# Substitutions in a minibinder against a Bifidobacterium ABC transporter ATP-binding protein

The target was an ATP-binding protein of a Bifidobacterium ABC transporter, possibly just one domain of it.

Target sequence: MDFNVNDWLGDWISFEHLINNHDPNLDRAWKDSTKAMRSKPLFAIMMLGDARRFWAKACKTSGKEWRFRIGGWHIEQPSAVGDDDAVAGFNLTWLDEKRTPITTHEYRLDHVHDKGLEGKPCYVFHASDAGASDPFAVLIAMEPMPERSALRHGGLLSHLHFQYASDEGELIKGTGKQATLRHRMWYPTMCAAEGTLLDQCNIVRALHHLQAWRELPVPSSD

Starting 94-residue binder: MATLEELLQKFKKAFVKYVSEEDREQAEFVMDHIIGQEAGRGTEELTKEEIEEFISINKAMIKVLKKDDSDKAKEAIAALKEIIEFLEKLLKEK

Structure prediction before any mutation:
């Protein structure tokens, strides 16, 4: 797993925003997802009988140290750092649910944590410019999957899971090979923002093993 | 004495064996979610209401599984009963 900043650059919108967006097409995608889930009674029971409610609980962007919703990210190339080569990292602006800037940090890749989100490898970034109590000082994130270019080739909208805290110890317990996430089912998720409403609906549908729509079922109003 | 996480991992294995091959990835994902929510913070952080809700969910799953006489269903039911017993003890201690 090699960090490639180009997979991160640009705008991201939180999946929680998609969960809370009540456009008729998104409502339909979630309704279809709930119906598909309910066809398997054990999964329906485990997932609280409502796909939207299940993912809202797992994908909420608020946490212990930042109690408000996060609407997305804006990510740019890292600033120049002395005479040395490019640093593995980026400048990330955290956006609130109105997409107004909360804060901007320069993140640097510290290491890869092999048993991260969903048991998959994730990057551990540290903000080089954050104070010790800053709730965004540490960022753990999966590699964007699929890569952002996949959408242009008929692929799924790029998305990734992440976590954040003021200190790595708030997210990871233990050291070395035995290190594990403290909050294994906290899955705040970013989706690439360049996707259309159709692309957003199709990530919801794909998550529940439904066939992608070729066009929106409910025409947009004026 | 087994921990809640160990009991949930035992049920996870039984449930993954119970479901069809096409559902195994989803079963693992959902079970990892439940394990993280119910055991990942430590049992002392669970409220009475959360414990009661989880007992109810496990009982509802047993009700569905009882309709299937297979050995795989019986194994899954036995694991759920261990979880319910643990949770009922935990509830009394709150």
């Amino acid at each position: 797993m090699d960090f490639n900043v180009n997979d991160w650059l640009g705008d991201w919108i939180s999946f929680e925003h998609l969960i809370n967006n009540h456009d008729p097409n998104l409502d339909r995608a979630w309704k279809d997802s709930t119906k598909a889930m309910r066809s398997k009674p054990l999964f329906a029971i485990m997932m609280l009988g409502d796909a939207r409610r299940f993912w809202a609980k797992a994908c909420k962007t608020s946490g212990k140290e930042w109690r408000f919703r996060i609407g997305g990210w804006h990510i740019e190339q890292p600033s120049a750092v002395g005479d040395d080569d490019a640093v593995a990292g980026f400048n990330l602006t955290w956006l609130d649910e109105k997409r107004t800037p909360i804060t901007t940090h320069e993140y640097r890749l510290d290491h890869v944590h092999d048993k991260g989100l969903e048991g998959k490898p994730c990057y551990v970034f540290h903000a080089s410019d954050a104070g010790a109590s800053d709730p965004f000082a540490v960022l753990i994130a999966m590699e964007p999957m699929p890569e952002r270019s996949a959408l242009r080739h008929g692929g799924l909208l790029s998305h990734l899971h992440f976590q954040y805290a003021s200190d790595e110890g708030e997210l990871i317990k233990g050291t070395g090979k035995q290190a594990t996430l403290r909050h294994r089912m906290w899955y705040p998720t970013m989706c690439a923002a360049e996707g259309t409403l159709l692309d957003q609906c199709n990530i919801v549908r794909a998550l529940h093993h439904l066939q992608a729509w070729r066009e929106l079922p409910v025409p947009s109003s004026d | 004495m087994a921990t809640l996480e160990e009991l949930l991992q035992k049920f996870k294995k039984a449930f993954v064996k119970y479901v069809s091959e096409e559902d195994r990835e989803q079963a693992e994902f959902v079970m990892d979610h439940i394990i993280g929510q119910e055991a990942g913070r430590g049992t002392e952080e669970l409220t009475k209401e959360e414990i009661e809700e989880f007992i109810s969910i496990n009982k509802a799953m047993i009700k569905v599984l009882k309709k299937d006489d297979s050995d795989k269903a019986k194994e899954a039911i036995a694991a759920l009963k261990e979880i319910i017993e643990f949770l009922e003890k935990l509830l009394k201690e709150k």

The starting design met the target with three helices. F15 and Y18 on helix 1, and A60, M61, V64 and L65 on helix 3, gathered around the target's hydrophobic stretch from P41 to M46. Helix 2 ran from the target's K40 and F43 across to F54, W55, K57 and M185. Binder residues E5 and D23 formed salt bridges with target R184 and K40, respectively.

All structures and outcomes here were computed, not measured in an assay. Each mutant was built on, and compared with, the best design so far, called the current lead. Substitutions always refer to the binder.

## E5Q/F29L/G40Q

E5 paired with target R184, F29 lay against target W55 and Y187, and G40 grazed target R182. The mutant showed a large predicted loss of binding and had no reliable pose. Removing a charge, an aromatic ring or a flexible loop glycine could each have contributed.

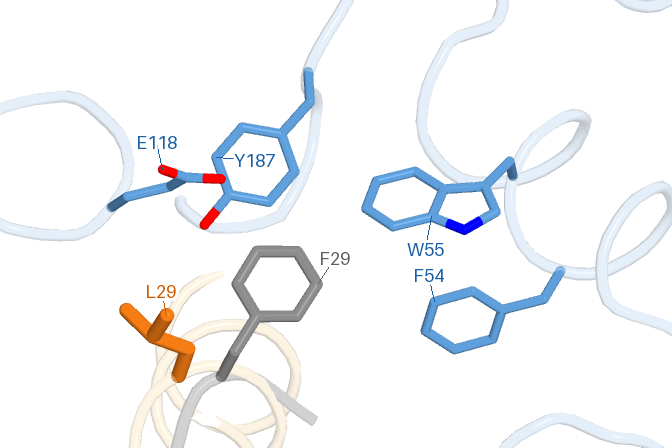
F29L laid onto the earlier pose near target F54, W55, E118 and Y187, with the old side chain gray, the new one orange and target residues blue. Each close-up shows one of several predicted models, with close polar atoms joined by dashes; only those that persist from model to model count as bonds in the text.

## A27K/M61F/V64F

A27 touched the target's F43, M61 its L42, I45 and M46, and V64 its P41 and L42. Together, the substitutions were predicted to impair binding severely. The complex could not be placed with confidence; larger side chains may have crowded this closely fitted patch.

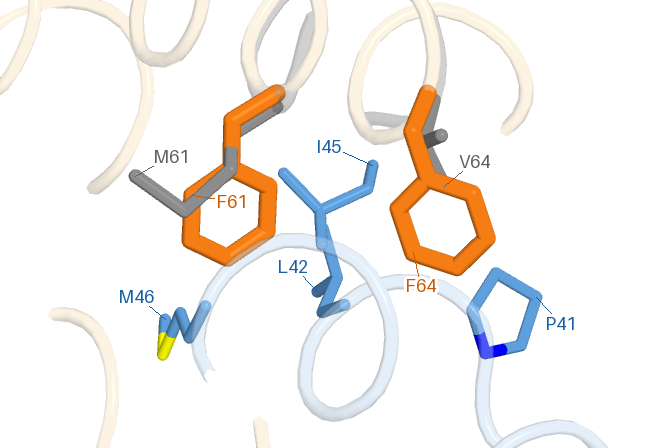
M61F and V64F laid onto the earlier pose, with target P41, L42, I45 and M46.

## F15Q/F29W/Q37N

F15 rested on the target's L42, F43 and M46, F29 on its W55 and Y187, and Q37 on its K57. This mutant was expected to be a weaker binder, and its pose was uncertain. Polar glutamine seems poorly suited to F15's nonpolar surroundings, but its effect was not isolated.

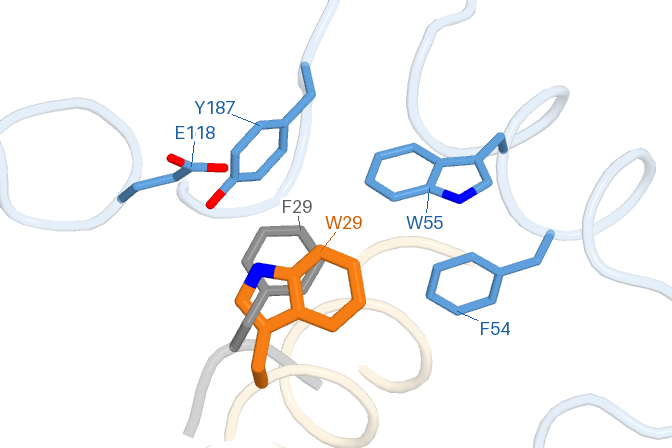
F29W with target F54, W55, E118 and Y187.

## E5Q/D23F

E5 bridged to target R184, while D23 bridged to target K40 and also touched F43. The result was a large predicted loss, without a dependable pose. Neither replacement could form a salt bridge, which offers a plausible explanation.

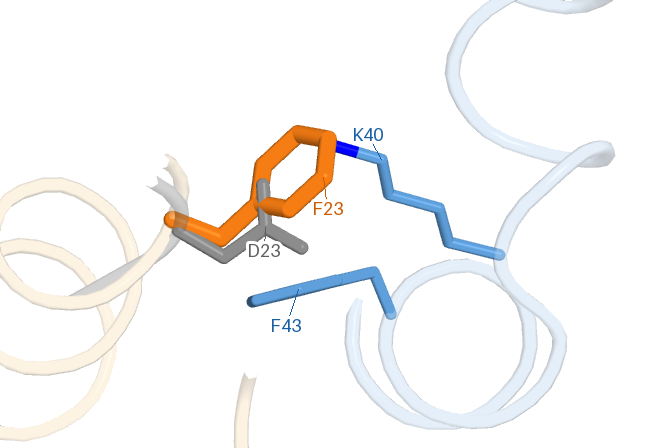
D23F laid onto the earlier pose, beside target K40 and F43.

## D23P/L65A

D23 contacted the target's K40 and F43, and L65 leaned on its L42. A much weaker binder was predicted, with no trustworthy placement. Proline removed a charge and constrained the backbone, while alanine gave up hydrophobic surface; either might have mattered.

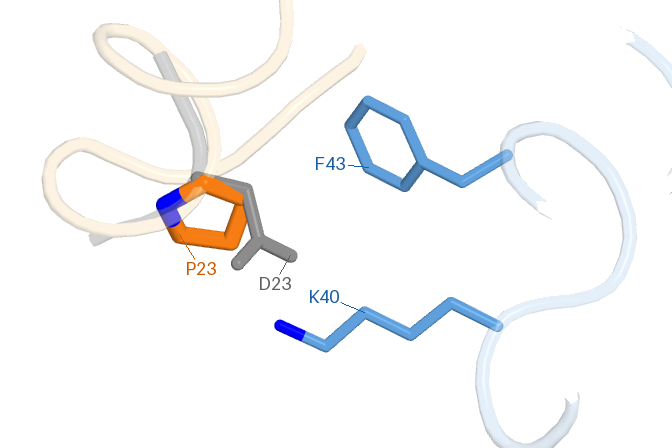
D23P laid onto the earlier pose, beside target K40 and F43.

## V30W

V30 sat against the target's F43, M46 and M47. Tryptophan left predicted binding essentially unchanged, so the substitution was not kept. The ring retained target M47 and reached F54, W55 and H208, but left F43 and M46. It apparently traded one set of contacts for another of similar value.

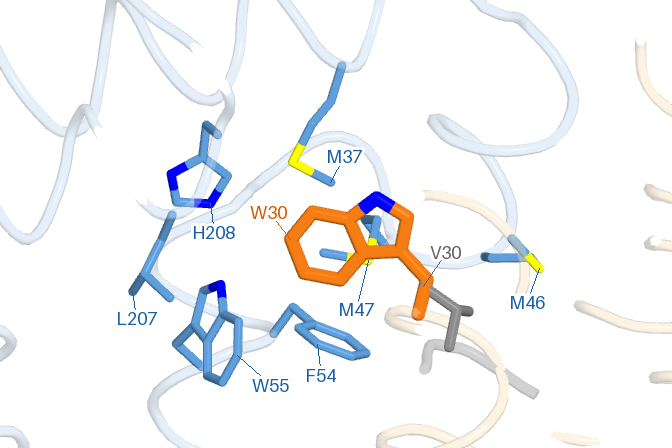
V30W among target M37, M46, M47, F54, W55, L207 and H208.

## E5L/F29T

E5 supplied the salt bridge to target R184, and F29 the ring beside target W55 and Y187. Replacing both was predicted to impair binding greatly, and no reliable pose emerged. Every mutant lacking E5 had fared badly, but each carried other substitutions too.

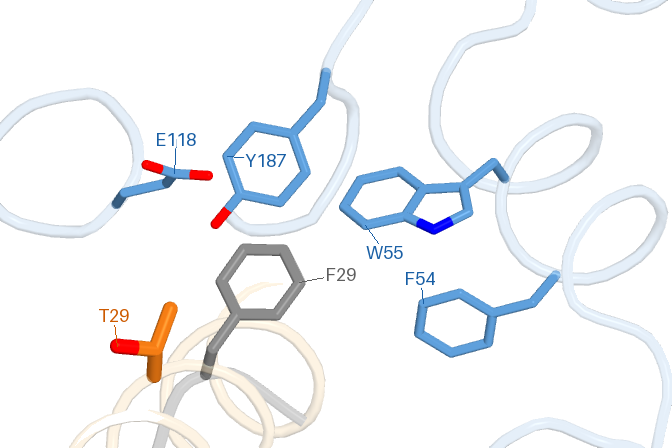
F29T laid onto the earlier pose, near target F54, W55, E118 and Y187.

## Q26Y/M61L

Q26 touched only the target's F43, while M61 covered its L42, I45 and M46. The pair brought a large predicted gain and became the current lead.

Y26 kept target F43 and extended to M47, W55, L207, H208 and H209, while L61 preserved methionine's partners. Binder V30 and H33 also picked up target W55, and I34 picked up target F54. The tyrosine ring probably filled space that glutamine had left open, although neither substitution was tested alone.

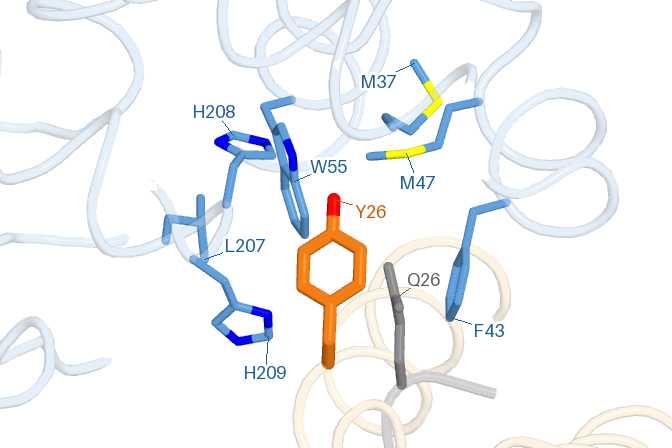
Q26Y among target M37, F43, M47, W55, L207, H208 and H209.

## L65P

L65, in helix 3, contacted target L42. With proline there, the mutant was expected to be a far weaker binder, and its pose was unresolved. Proline lacks the backbone hydrogen needed for helical hydrogen bonding, so it may have distorted the helix as well as removing leucine's contact.

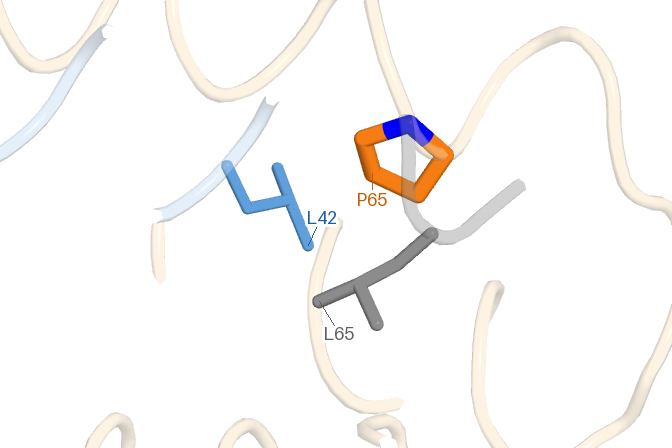
L65P beside target L42.

## Y26H

Y26 spanned the target's F43, M47, W55 and L207 to H209. Histidine produced a predicted loss. It kept only target F43 and H209, though it formed a hydrogen bond to the latter. That bond apparently could not make up for the reach of tyrosine's larger, less polar ring.

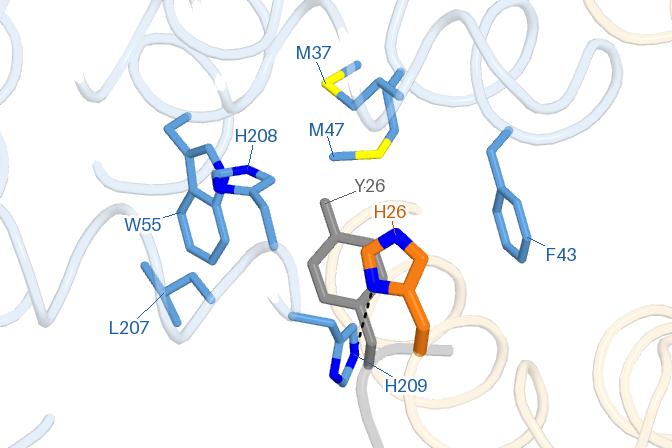
Y26H among target M37, F43, M47, W55, L207, H208 and H209.

## E53V/V64L

E53 grazed target L48, and V64 lay on target L42 and I45. Predicted binding stayed about level, and the current lead stood. V53 made no lasting contact, while L64 added target P41. Position 64 seemed to have room for a slightly larger aliphatic group, without evident benefit.

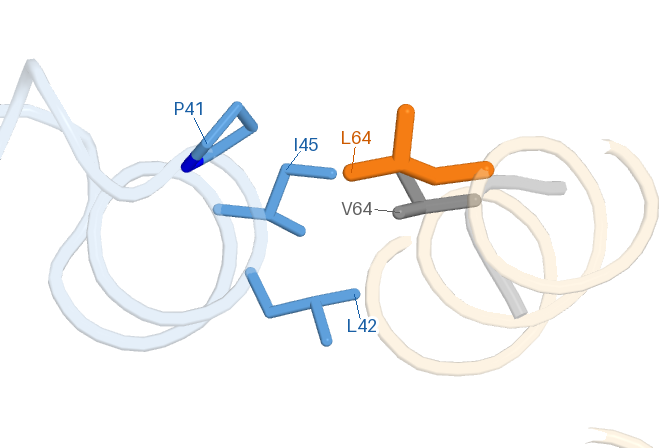
V64L with target P41, L42 and I45.

## E53D/L61A

E53 had only marginal contact with target L48, whereas L61 was seated on target L42, I45 and M46. The combination was predicted to impair binding. D53 had no stable partner, A61 scarcely reached leucine's former partners, and binder F15 and M31 lost target M46. A gap in the hydrophobic packing was the likelier cause, though E53D may have contributed.

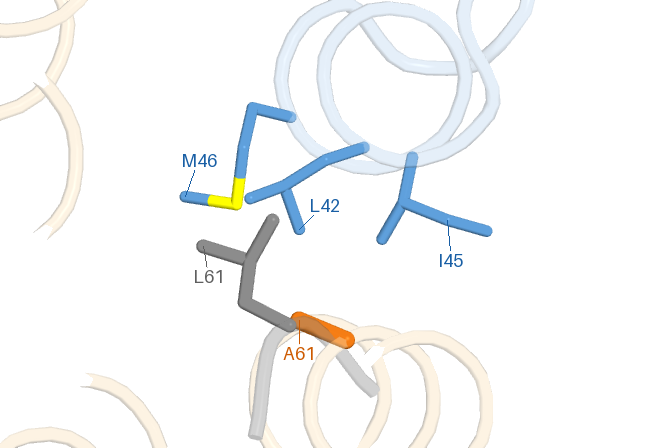
L61A with target L42, I45 and M46.

## Q37S

Q37 lay along target K57. Shortening it to serine gave a predicted loss. S37 lost that contact and only brushed target M185, suggesting that this position needed a longer side chain to reach the target helix.

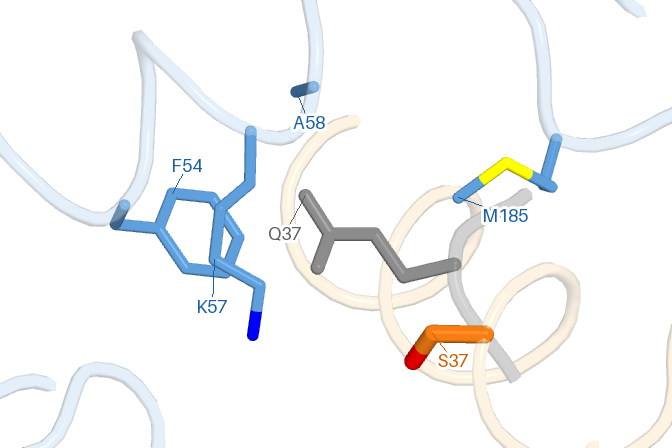
Q37S near target F54, K57, A58 and M185.

## D32N

D32 made only slight contact with target M185. Its neutral counterpart, asparagine, was predicted to improve binding and was carried into the new current lead.

N32 lay lightly against target E118 and Y187. Elsewhere, binder E25 gained target L156, and binder R41 gained target M185. Removing a negative charge near E118 may have relieved repulsion, which can matter even without close packing.

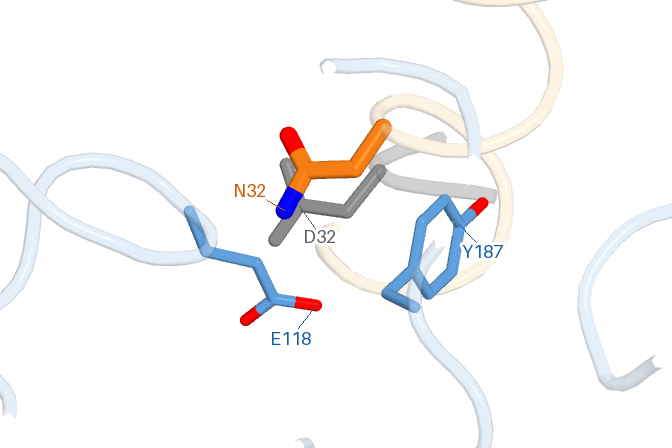
D32N near target E118 and Y187.

## V19T/G36Q/Q37M

In the current lead, V19 just reached the target's F43, G36 its M185, and Q37 its K57 and M185. This mutant was expected to be a stronger binder and took over as the current lead.

T19 settled onto target F43, Q36 skimmed target S62, L117, M185 and W186, and M37 packed against target F54, K57, A58 and T61. Binder E53 also gained a salt bridge to target K57, although some contacts were lost, including binder Y26 with target W55. Methionine's long nonpolar chain plausibly suited its site, and glutamine favors helices more than glycine does, but the credit could not be divided.

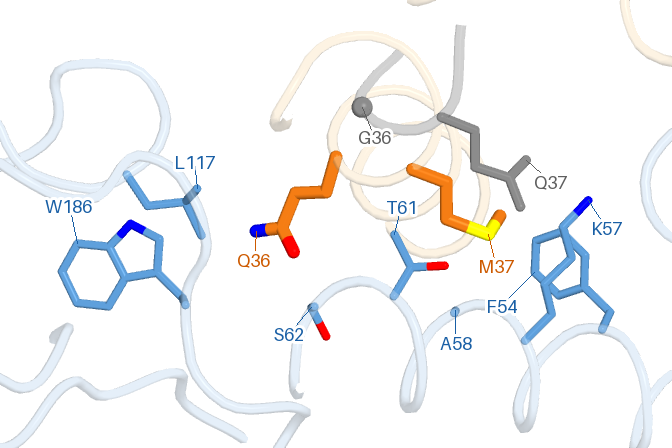
Q37M and G36Q with target F54, K57, A58, T61, S62, L117 and W186.

## K12R/Y26R/V64M

K12 had no persistent target contact. Y26 touched target F43, M47, L207 and H208, hydrogen-bonding to H208, and V64 touched target L42 and I45. A large predicted loss followed.

R12 remained without a partner and M64 added target P41, but R26 retained only target F43. Losing the tyrosine was the likeliest cause, consistent with Y26H, though it was not isolated here.

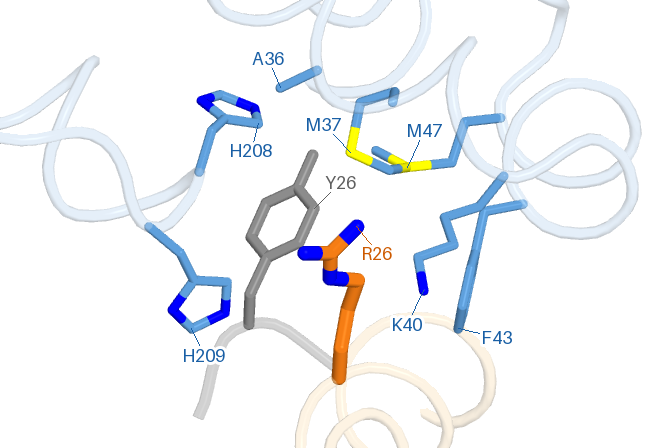
Y26R among target A36, M37, K40, F43, M47, H208 and H209.

## T3S/F29T/Q36M

T3 had no regular partner, F29 now rested on target W55, H159 and L207, and Q36 lightly touched target S62, L117, M185 and W186. These substitutions were predicted to impair binding.

S3 stayed out of contact, and M36 packed on target M185. T29 kept target W55 and gained L156 but lost H159 and L207. The smaller side chain may have covered this surface less well, although Q36M could share responsibility.

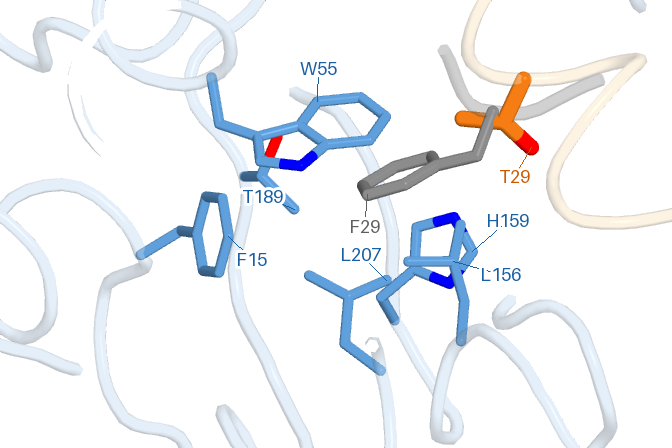
F29T with target F15, W55, L156, H159, T189 and L207.

## The final design

The best design carried V19T/Q26Y/D32N/G36Q/Q37M/M61L. It had a confidently modelled interface and was expected to be a much stronger binder than the start.

Final sequence: MATLEELLQKFKKAFVKYTSEEDREYAEFVMNHIIQMEAGRGTEELTKEEIEEFISINKALIKVLKKDDSDKAKEAIAALKEIIEFLEKLLKEK

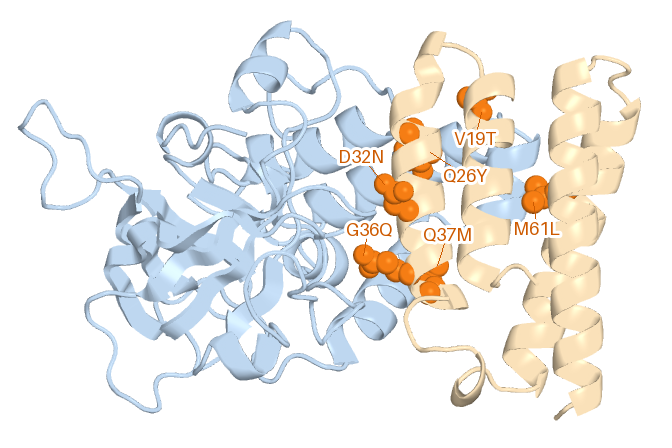
The final complex, with the target pale blue, the binder pale orange and side chains that differ from the start as orange spheres.

## What this target wants from a binder

The predictions favored close hydrophobic packing on the target's L42, F43, I45 and M46, supplied by binder F15, L61, V64 and L65. Leucine suited position 61, and position 64 tolerated valine or leucine.

Along binder helix 2, they favored tyrosine at 26, reaching from target F43 to H208, and neutral asparagine at 32, which hydrogen-bonded to target E118 in the final model. Position 37 appeared to need length, with methionine lying along target F54 to T61. Binder F29 and the salt-bridging E5 and D23 seemed worth retaining, though they were only ever changed alongside other residues.

The predictions argued against proline at binder position 65, histidine at 26, serine at 37 and a negative charge at 32. Less directly, they disfavored arginine at 26, alanine at 61 and paired phenylalanines at 61 and 64. Extra bulk alone, as with tryptophan at 30, brought no predicted gain.